Sequence changes in a nanobody against a polyketide cyclase family protein

The starting design is a 126-residue nanobody that sits against strands and loops of a polyketide cyclase/dehydrase/lipid transport protein from Betaproteobacteria. All structures are predicted, and every binding outcome is inferred from them rather than measured.

Target sequence: MPQFVEVQHQQWIAASPATVRAQFADLDHHIQANVHPKLHFQVLERQASSARYVQEVRLLGIKQRDVFERRIEADGSMLDRSVEGFNAGGSLQFRFLPEMQSGRAGTLVDIVIRLPLPPMIGGLLRPLLAAQIRKELTVAALEDRDDIERRGYPRAQPGARMNFRSSANAASGSSRQAP

Starting design: EVQLVESGGGVVQPGGSLRLSCAASGFTFSKNVMYWYRQAAGIERELIASISTSGKPEYVDSVKGRFTISRDNSENTMYLQMNSLRAEDTGLYYCAKIFSRTERVDDFDDYAGLVWGQGTLVTVSS

Co-folded model of the target and the binder:
Amino acid sequence: MPQFVEVQHQQWIAASPATVRAQFADLDHHIQANVHPKLHFQVLERQASSARYVQEVRLLGIKQRDVFERRIEADGSMLDRSVEGFNAGGSLQFRFLPEMQSGRAGTLVDIVIRLPLPPMIGGLLRPLLAAQIRKELTVAALEDRDDIERRGYPRAQPGARMNFRSSANAASGSSRQAP
Amino acid sequence: EVQLVESGGGVVQPGGSLRLSCAASGFTFSKNVMYWYRQAAGIERELIASISTSGKPEYVDSVKGRFTISRDNSENTMYLQMNSLRAEDTGLYYCAKIFSRTERVDDFDDYAGLVWGQGTLVTVSS
Repeated sequence: MPQFVEVQHQQWIAASPATVRAQFADLDHHIQANVHPKLHFQVLERQASSARYVQEVRLLGIKQRDVFERRIEADGSMLDRSVEGFNAGGSLQFRFLPEMQSGRAGTLVDIVIRLPLPPMIGGLLRPLLAAQIRKELTVAALEDRDDIERRGYPRAQPGARMNFRSSANAASGSSRQAP
Repeated sequence: EVQLVESGGGVVQPGGSLRLSCAASGFTFSKNVMYWYRQAAGIERELIASISTSGKPEYVDSVKGRFTISRDNSENTMYLQMNSLRAEDTGLYYCAKIFSRTERVDDFDDYAGLVWGQGTLVTVSS
């Protein structure tokens, strides 16, 4: 049975769950605005509730390339599975939970990453790898927060926030929309 | 089928009080964090209060000290006591919960991951 390292990180962001999820799902924006300077993305396919993309990153001095398949679940969570590449069989799961912090309404993004361990030294590297993964995940999550809170996402898509916002929620509570 | 039905809205003068109710059915109420949102004309819904499964409330600053959220798990009902109402409190008030994959929902809005009621209108005017 393959062994995995699992890391959880929570990031509070001062924006609605709809806005935060839209930003996390917006791969074109992440590319165009260079939200994560260490990551390189290429979108291969996009559907209303799924996507297929390439991600390249240098982690622990090693260049890693993976093909991810993303699904947006009925509960609004996102699940990205590596189907090909360095971390094949790994996954990221994102949940977007309403939460208030310091009297401000916002979103707690609950992120769980599972990456395969090298088969040669399964359990001995786990704590060190987990710590490094948590550090990189923390930095990336703060970059998304900065993109939303300081840089003002959405900003490169005229009308996108209007199409996604409360009038659609109020008028079309029985329908689904992809950002 | 999950249903959330808000009631208790109406017209009230500034400084007045209203008590809103949210009757819940189709899920295990006691195991769900419950939320109150409000929506003024022309803006998106804003979260204003939440109550944990153990009854612990949280509020945004704009309503803290004036609004009190509570729950009665035996009646599957959440409440919002609104005191010292102001004109800026005017809007449609919604109860909400996080969608669960094991639940059946007619009017699910998956962009926010929340299940909503139809809302109850609160108007604060002199």

Numbering is sequential along each chain and follows no antibody scheme. Binder Y35 in CDR1 and I98 and L114 in CDR3 gather around target P98. Framework residues L47 and V60 rest against target M100 and A105, while D61 shares a backbone hydrogen bond with target G103. In CDR3, F99 covers target A74 and D75, F108 meets target A74, R101 forms a salt bridge with target D75, and the Y111 backbone hydrogen-bonds to target R21. Each round alters the working design, meaning the best binder so far.

Round 1. The change is L114N, and the prediction is greatly reduced binding. Leucine lies against target P98, whereas the variant cannot be placed reliably. A polar amide is probably a poor partner for the nonpolar proline ring.

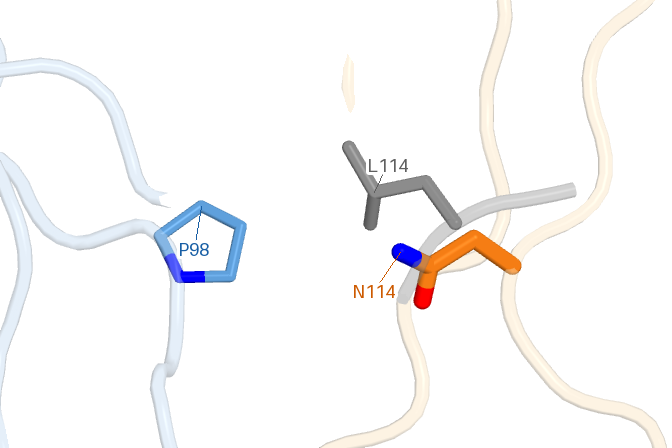
L114N is laid onto the earlier pose, with the old side chain gray, the new one orange and target P98 blue. Here and below, any dashes link polar atoms that lie close in one sampled model; the discussion ignores those that don't recur across predictions.

Round 2. If the binder undergoes Y35I, the complex is predicted to form far less readily. Tyrosine also rests on target P98, and no dependable pose emerges with isoleucine. The shorter, branched side chain may be unable to reproduce that fit.

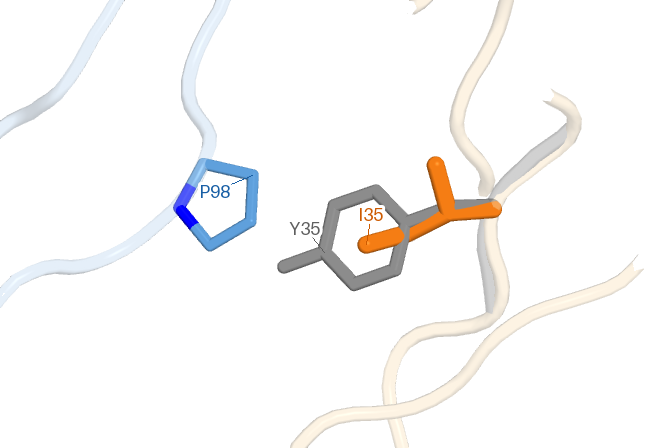
Y35I is laid onto the earlier pose beside target P98.

Round 3. With Y111M, predicted binding is about level with the working design. The pose shifts, but the hydrogen bond to target R21 survives, plausibly because it uses the binder's backbone. Methionine also leans on that arginine without evident benefit, so the starting design stays.

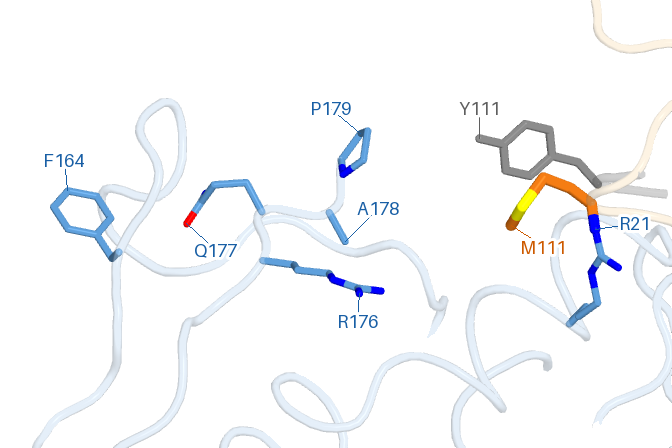
Y111M is shown with target R21, F164 and R176 to P179.

Round 4. This round pairs I98V with V105T, and the prediction is enhanced binding. As the pose shifts, the smaller valine settles on target L97, where isoleucine met target P98. Binder position 105 has no consistent contact before or after. Neither change is tested alone, and both are carried forward.

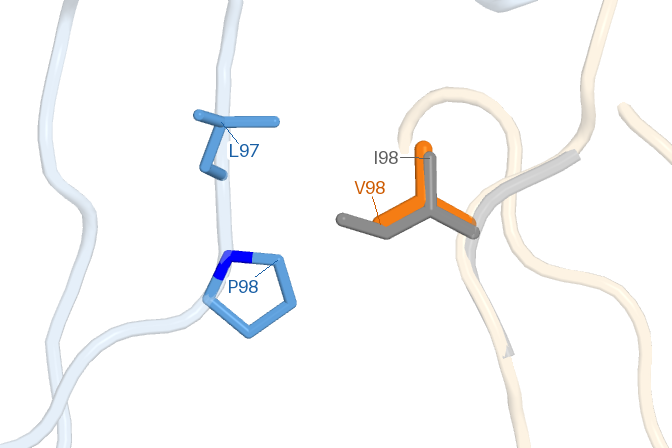
I98V is shown with target L97 and P98.

Round 5. If the binder takes F108Y and L114V, the complex is expected to form less readily. Position 108 trades nonpolar contact with target A74 for a hydrogen bond to its backbone, and the shorter V114 hardly reaches target P98. Lost packing at either position could be responsible.

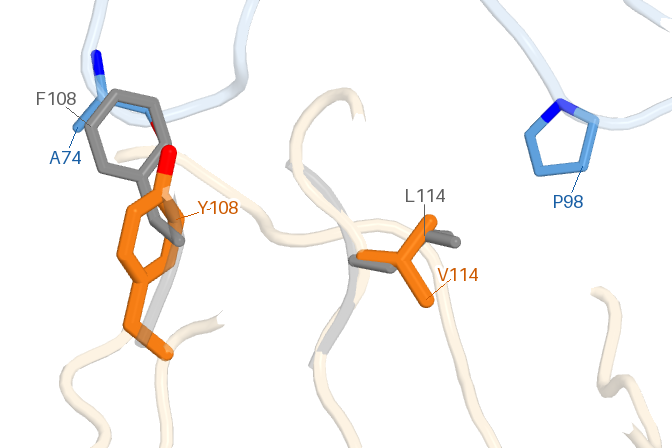
F108Y and L114V are shown with target A74 and P98, the old binder laid onto the new pose.

Round 6. The E58N variant is predicted to bind more tightly than the working design. Glutamate only grazes target M100, while asparagine lies against it and hydrogen-bonds to its backbone. A neutral amide, able to donate as well as accept, probably suits this strand better. The change is kept.

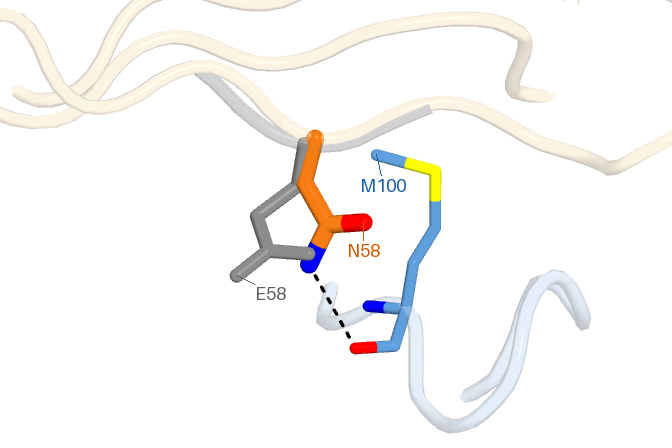
E58N is shown with target M100.

Round 7. For R101P with L114F, the prediction is sharply reduced binding. In the working design, R101 forms salt bridges with target E73 and D75, and L114 rests on target P98. The variant has no reliable pose. Proline may distort CDR3 or phenylalanine may crowd its site, but the effects cannot be separated.

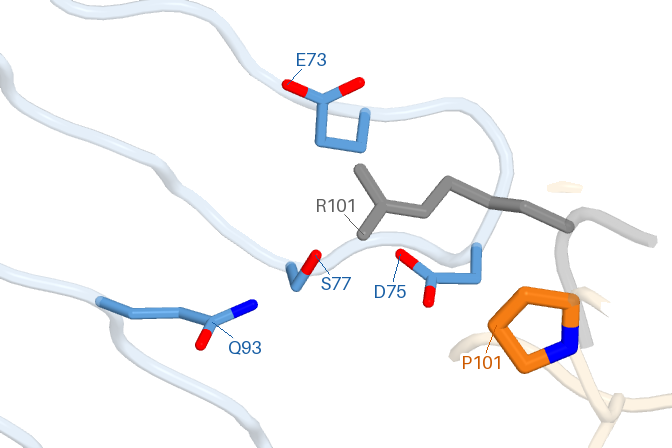
R101P is shown with target E73, D75, S77 and Q93.

Round 8. If Y59Q accompanies R101P, the complex is predicted to form less readily. Position 59 stays at the fringe of target M100 and G103. Proline keeps contact with target D75 but forms neither salt bridge. The cost need not come from charge, since a constrained backbone or the lost tyrosine could also account for it.

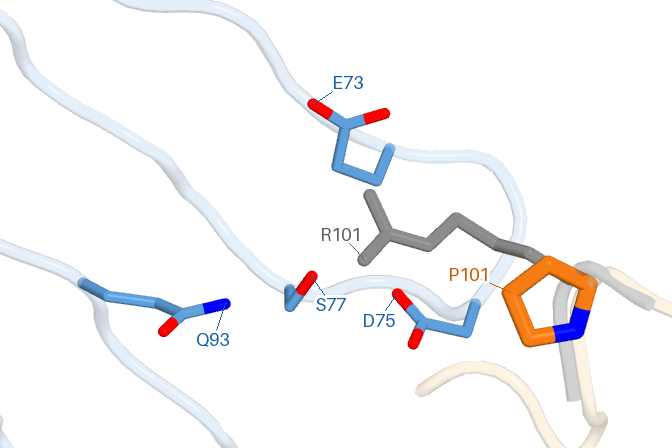
R101P is drawn beside target E73, D75, S77 and Q93.

Round 9. With Y35F, modelled binding is far looser than in the working design. By this stage, Y35 both lies against target P98 and hydrogen-bonds to its backbone. Phenylalanine lacks only the hydroxyl yet yields no trustworthy pose, suggesting that this bond anchors the binder.

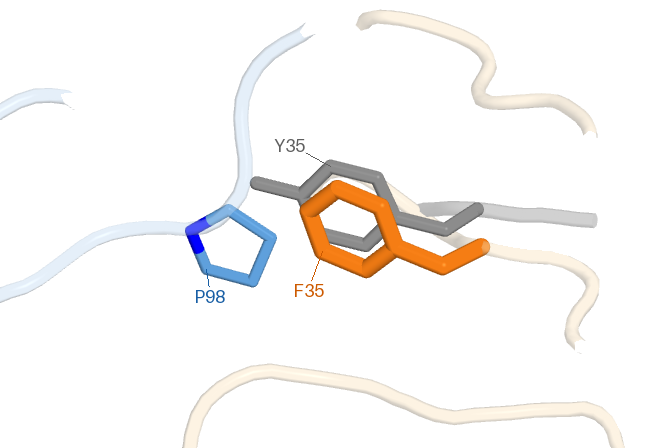
Y35F is shown with target P98.

Round 10. The changes are Y35G and S50R, and the prediction is much weaker binding. Glycine removes the ring and hydroxyl that engage target P98, while arginine adds bulk and charge where serine just brushes target M100. Either could explain why the model finds no settled placement.

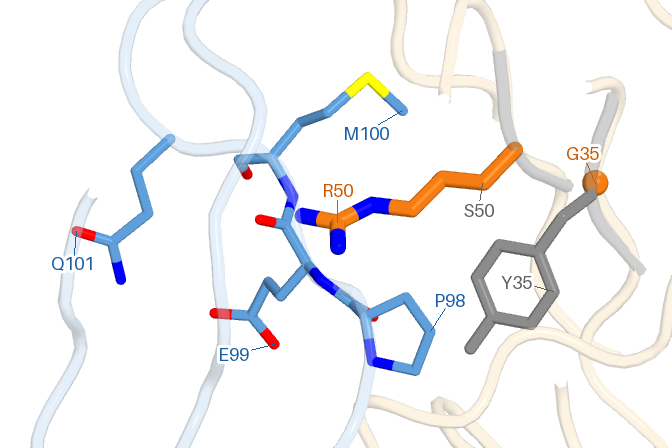
Y35G and S50R are laid onto the earlier pose beside target P98, E99, M100 and Q101.

Round 11. If the binder undergoes F99P and E103D, the complex is expected to form more readily. Phenylalanine covers target A74 and D75, proline meets only the latter, and binder position 103 makes no lasting contact in either form. The contacts do not explain the gain, though proline may steady the loop. Both changes are kept.

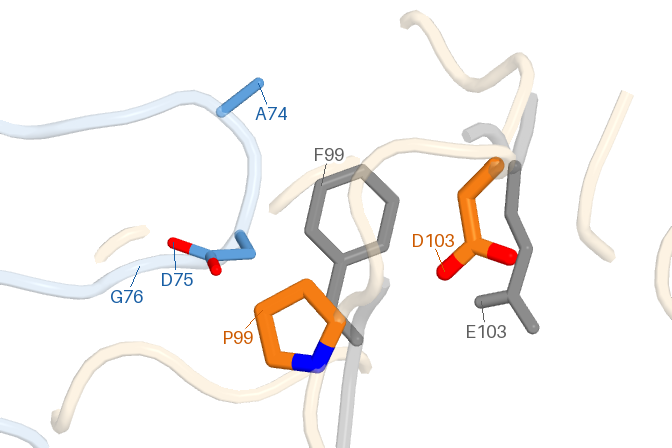
F99P and E103D are shown with target A74, D75 and G76.

Round 12. The R101S variant is computed to bind more tightly than the working design. The salt bridges to target E73 and D75 disappear, and serine only skims target A74 and D75, but binder F108 gains contact with target I72. A small residue without proline's constraints may let CDR3 settle more favorably. The change is carried forward.

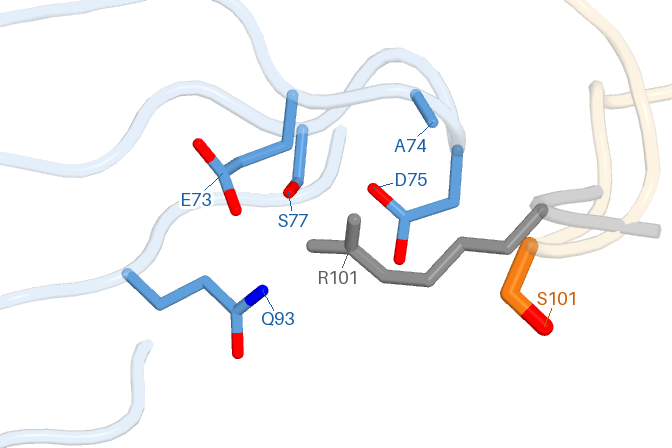
R101S is shown with target E73, A74, D75, S77 and Q93.

Round 13. This round combines Y35I and S50I, and the prediction is greatly reduced binding. The binder adopts a different pose, with I50 against target M120 and L125, and I35 just reaching the latter. Loss of the tyrosine's hold on target P98 is a plausible cause, although S50I may contribute.

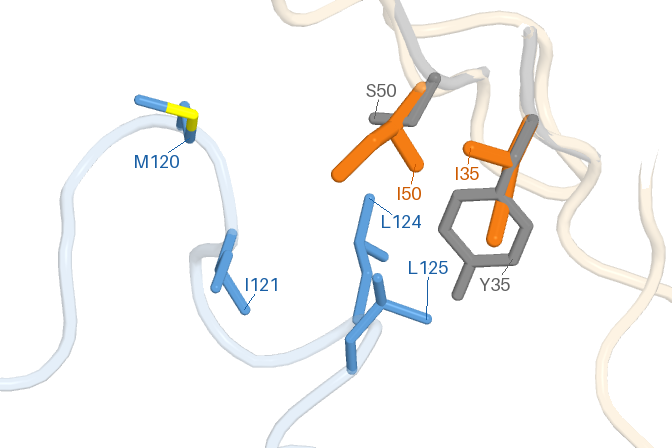
S50I and Y35I are shown with target M120, I121, L124 and L125, the old binder laid onto the new pose.

Round 14. If the binder takes S100N and F108Y, the complex is predicted to form less readily. Position 100 remains marginal near target D75. Y108 loses the hold that phenylalanine has on target I72 and G76, and binder Y111 leaves target A18. The added hydroxyl may suit this nonpolar patch poorly, but F108Y is not tested alone.

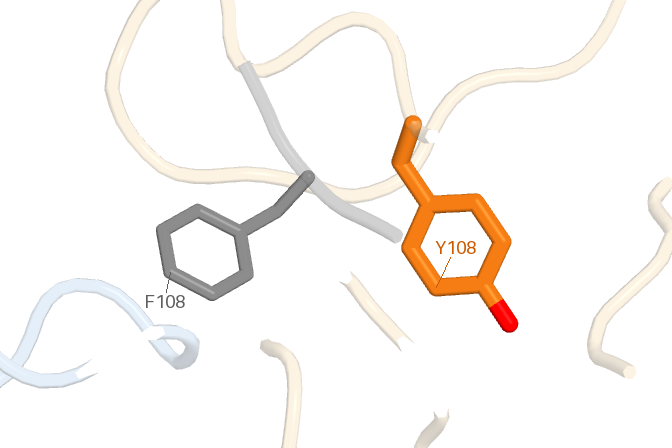
F108Y is shown with the old binder laid onto the new pose and no target residue close enough to draw.

Round 15. With S50P, predicted binding is far looser than in the working design. Proline presses on target M100, which serine scarcely meets, and the pose shifts. The added contact does not explain the loss; proline may instead disturb the binder strand leading into CDR2.

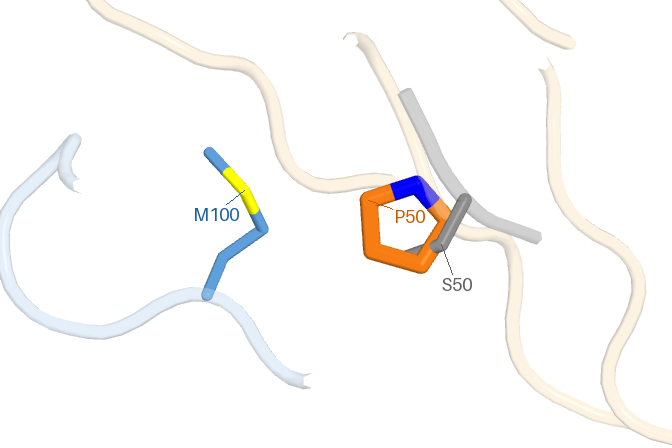
S50P is shown with target M100.

Round 16. For Y35L with Y111M, the prediction is a large drop in binding. Y35 engages target P98 and Y111 rests on target A18 beforehand, but the variant cannot be positioned with confidence. Leucine lacks the hydroxyl, making Y35L the likelier cause in light of rounds 3 and 9.

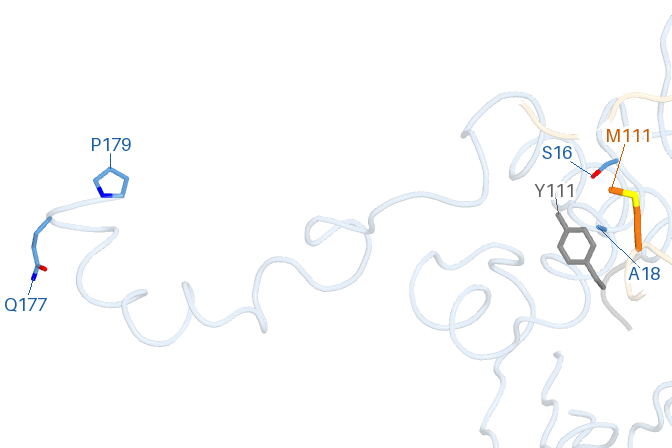
Y111M is shown with target S16, A18, Q177 and P179.

Round 17. If the binder undergoes Y111H, the complex is expected to form less readily. Histidine loses tyrosine's contact with target A18, and the pose shifts, bringing binder A112 onto target P17. The smaller, more polar ring probably covers this helix less well.

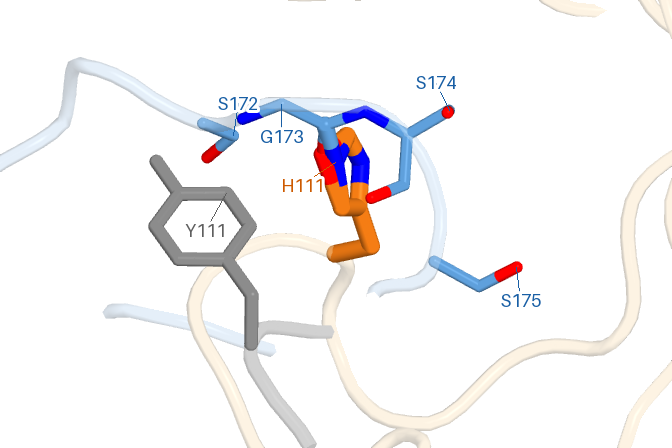
Y111H is shown with target S172 to S175, the old binder laid onto the new pose.

Round 18. The S100E variant is modelled as looser than the working design. Serine lightly meets target A74 and D75, and glutamate only the latter. The pose shifts, and binder F108 leaves target I72 and G76 while binder A112 gains target P17. Repulsion from target D75, or simply added bulk, may displace the loop.

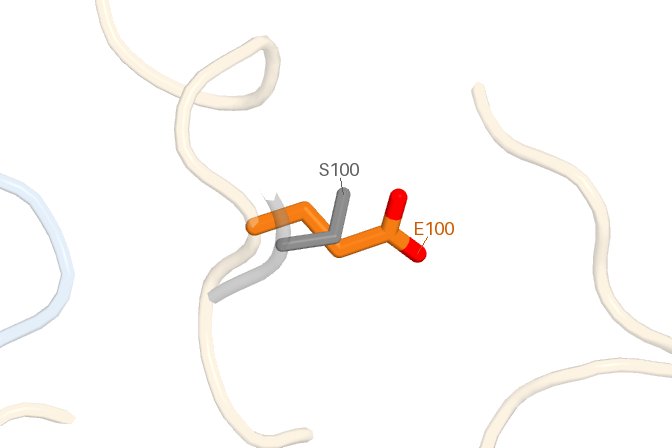
S100E is shown with the old binder laid onto the new pose and no target residue within drawing range.

The best design overall is that of round 12, which carries E58N, I98V, F99P, R101S, E103D and V105T. It is predicted to bind far better than the starting design, and its interface is modelled with confidence.

Final design: EVQLVESGGGVVQPGGSLRLSCAASGFTFSKNVMYWYRQAAGIERELIASISTSGKPNYVDSVKGRFTISRDNSENTMYLQMNSLRAEDTGLYYCAKVPSSTDRTDDFDDYAGLVWGQGTLVTVSS

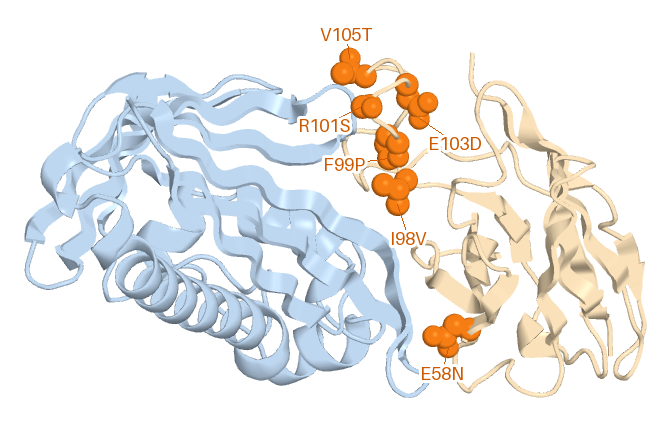
The final complex shows the target in pale blue and the binder in pale orange, with changed side chains as orange spheres.

The predictions favor a binder anchored on the target strand from L97 to M100. Target P98 is best served by tyrosine at binder position 35, supplying a ring and a hydrogen bond, and by leucine at 114. Binder V98 covers target L97, the N58 amide engages the backbone of target M100, nonpolar L47 and V60 cover target M100 and A105, and the D61 backbone pairs with target G103.

Along target I72 to G76, the predictions favor packing over salt bridges, with binder F108, P99 and T105 making contact and small serines at 100 and 101. Binder Y111 and A112 cover target A18. They disfavor replacing binder Y35, as well as asparagine at 114, proline at 50, glutamate at 100 and histidine at 111. Proline at 101 and tyrosine at 108 also appear unfavorable, though only on the evidence of paired changes.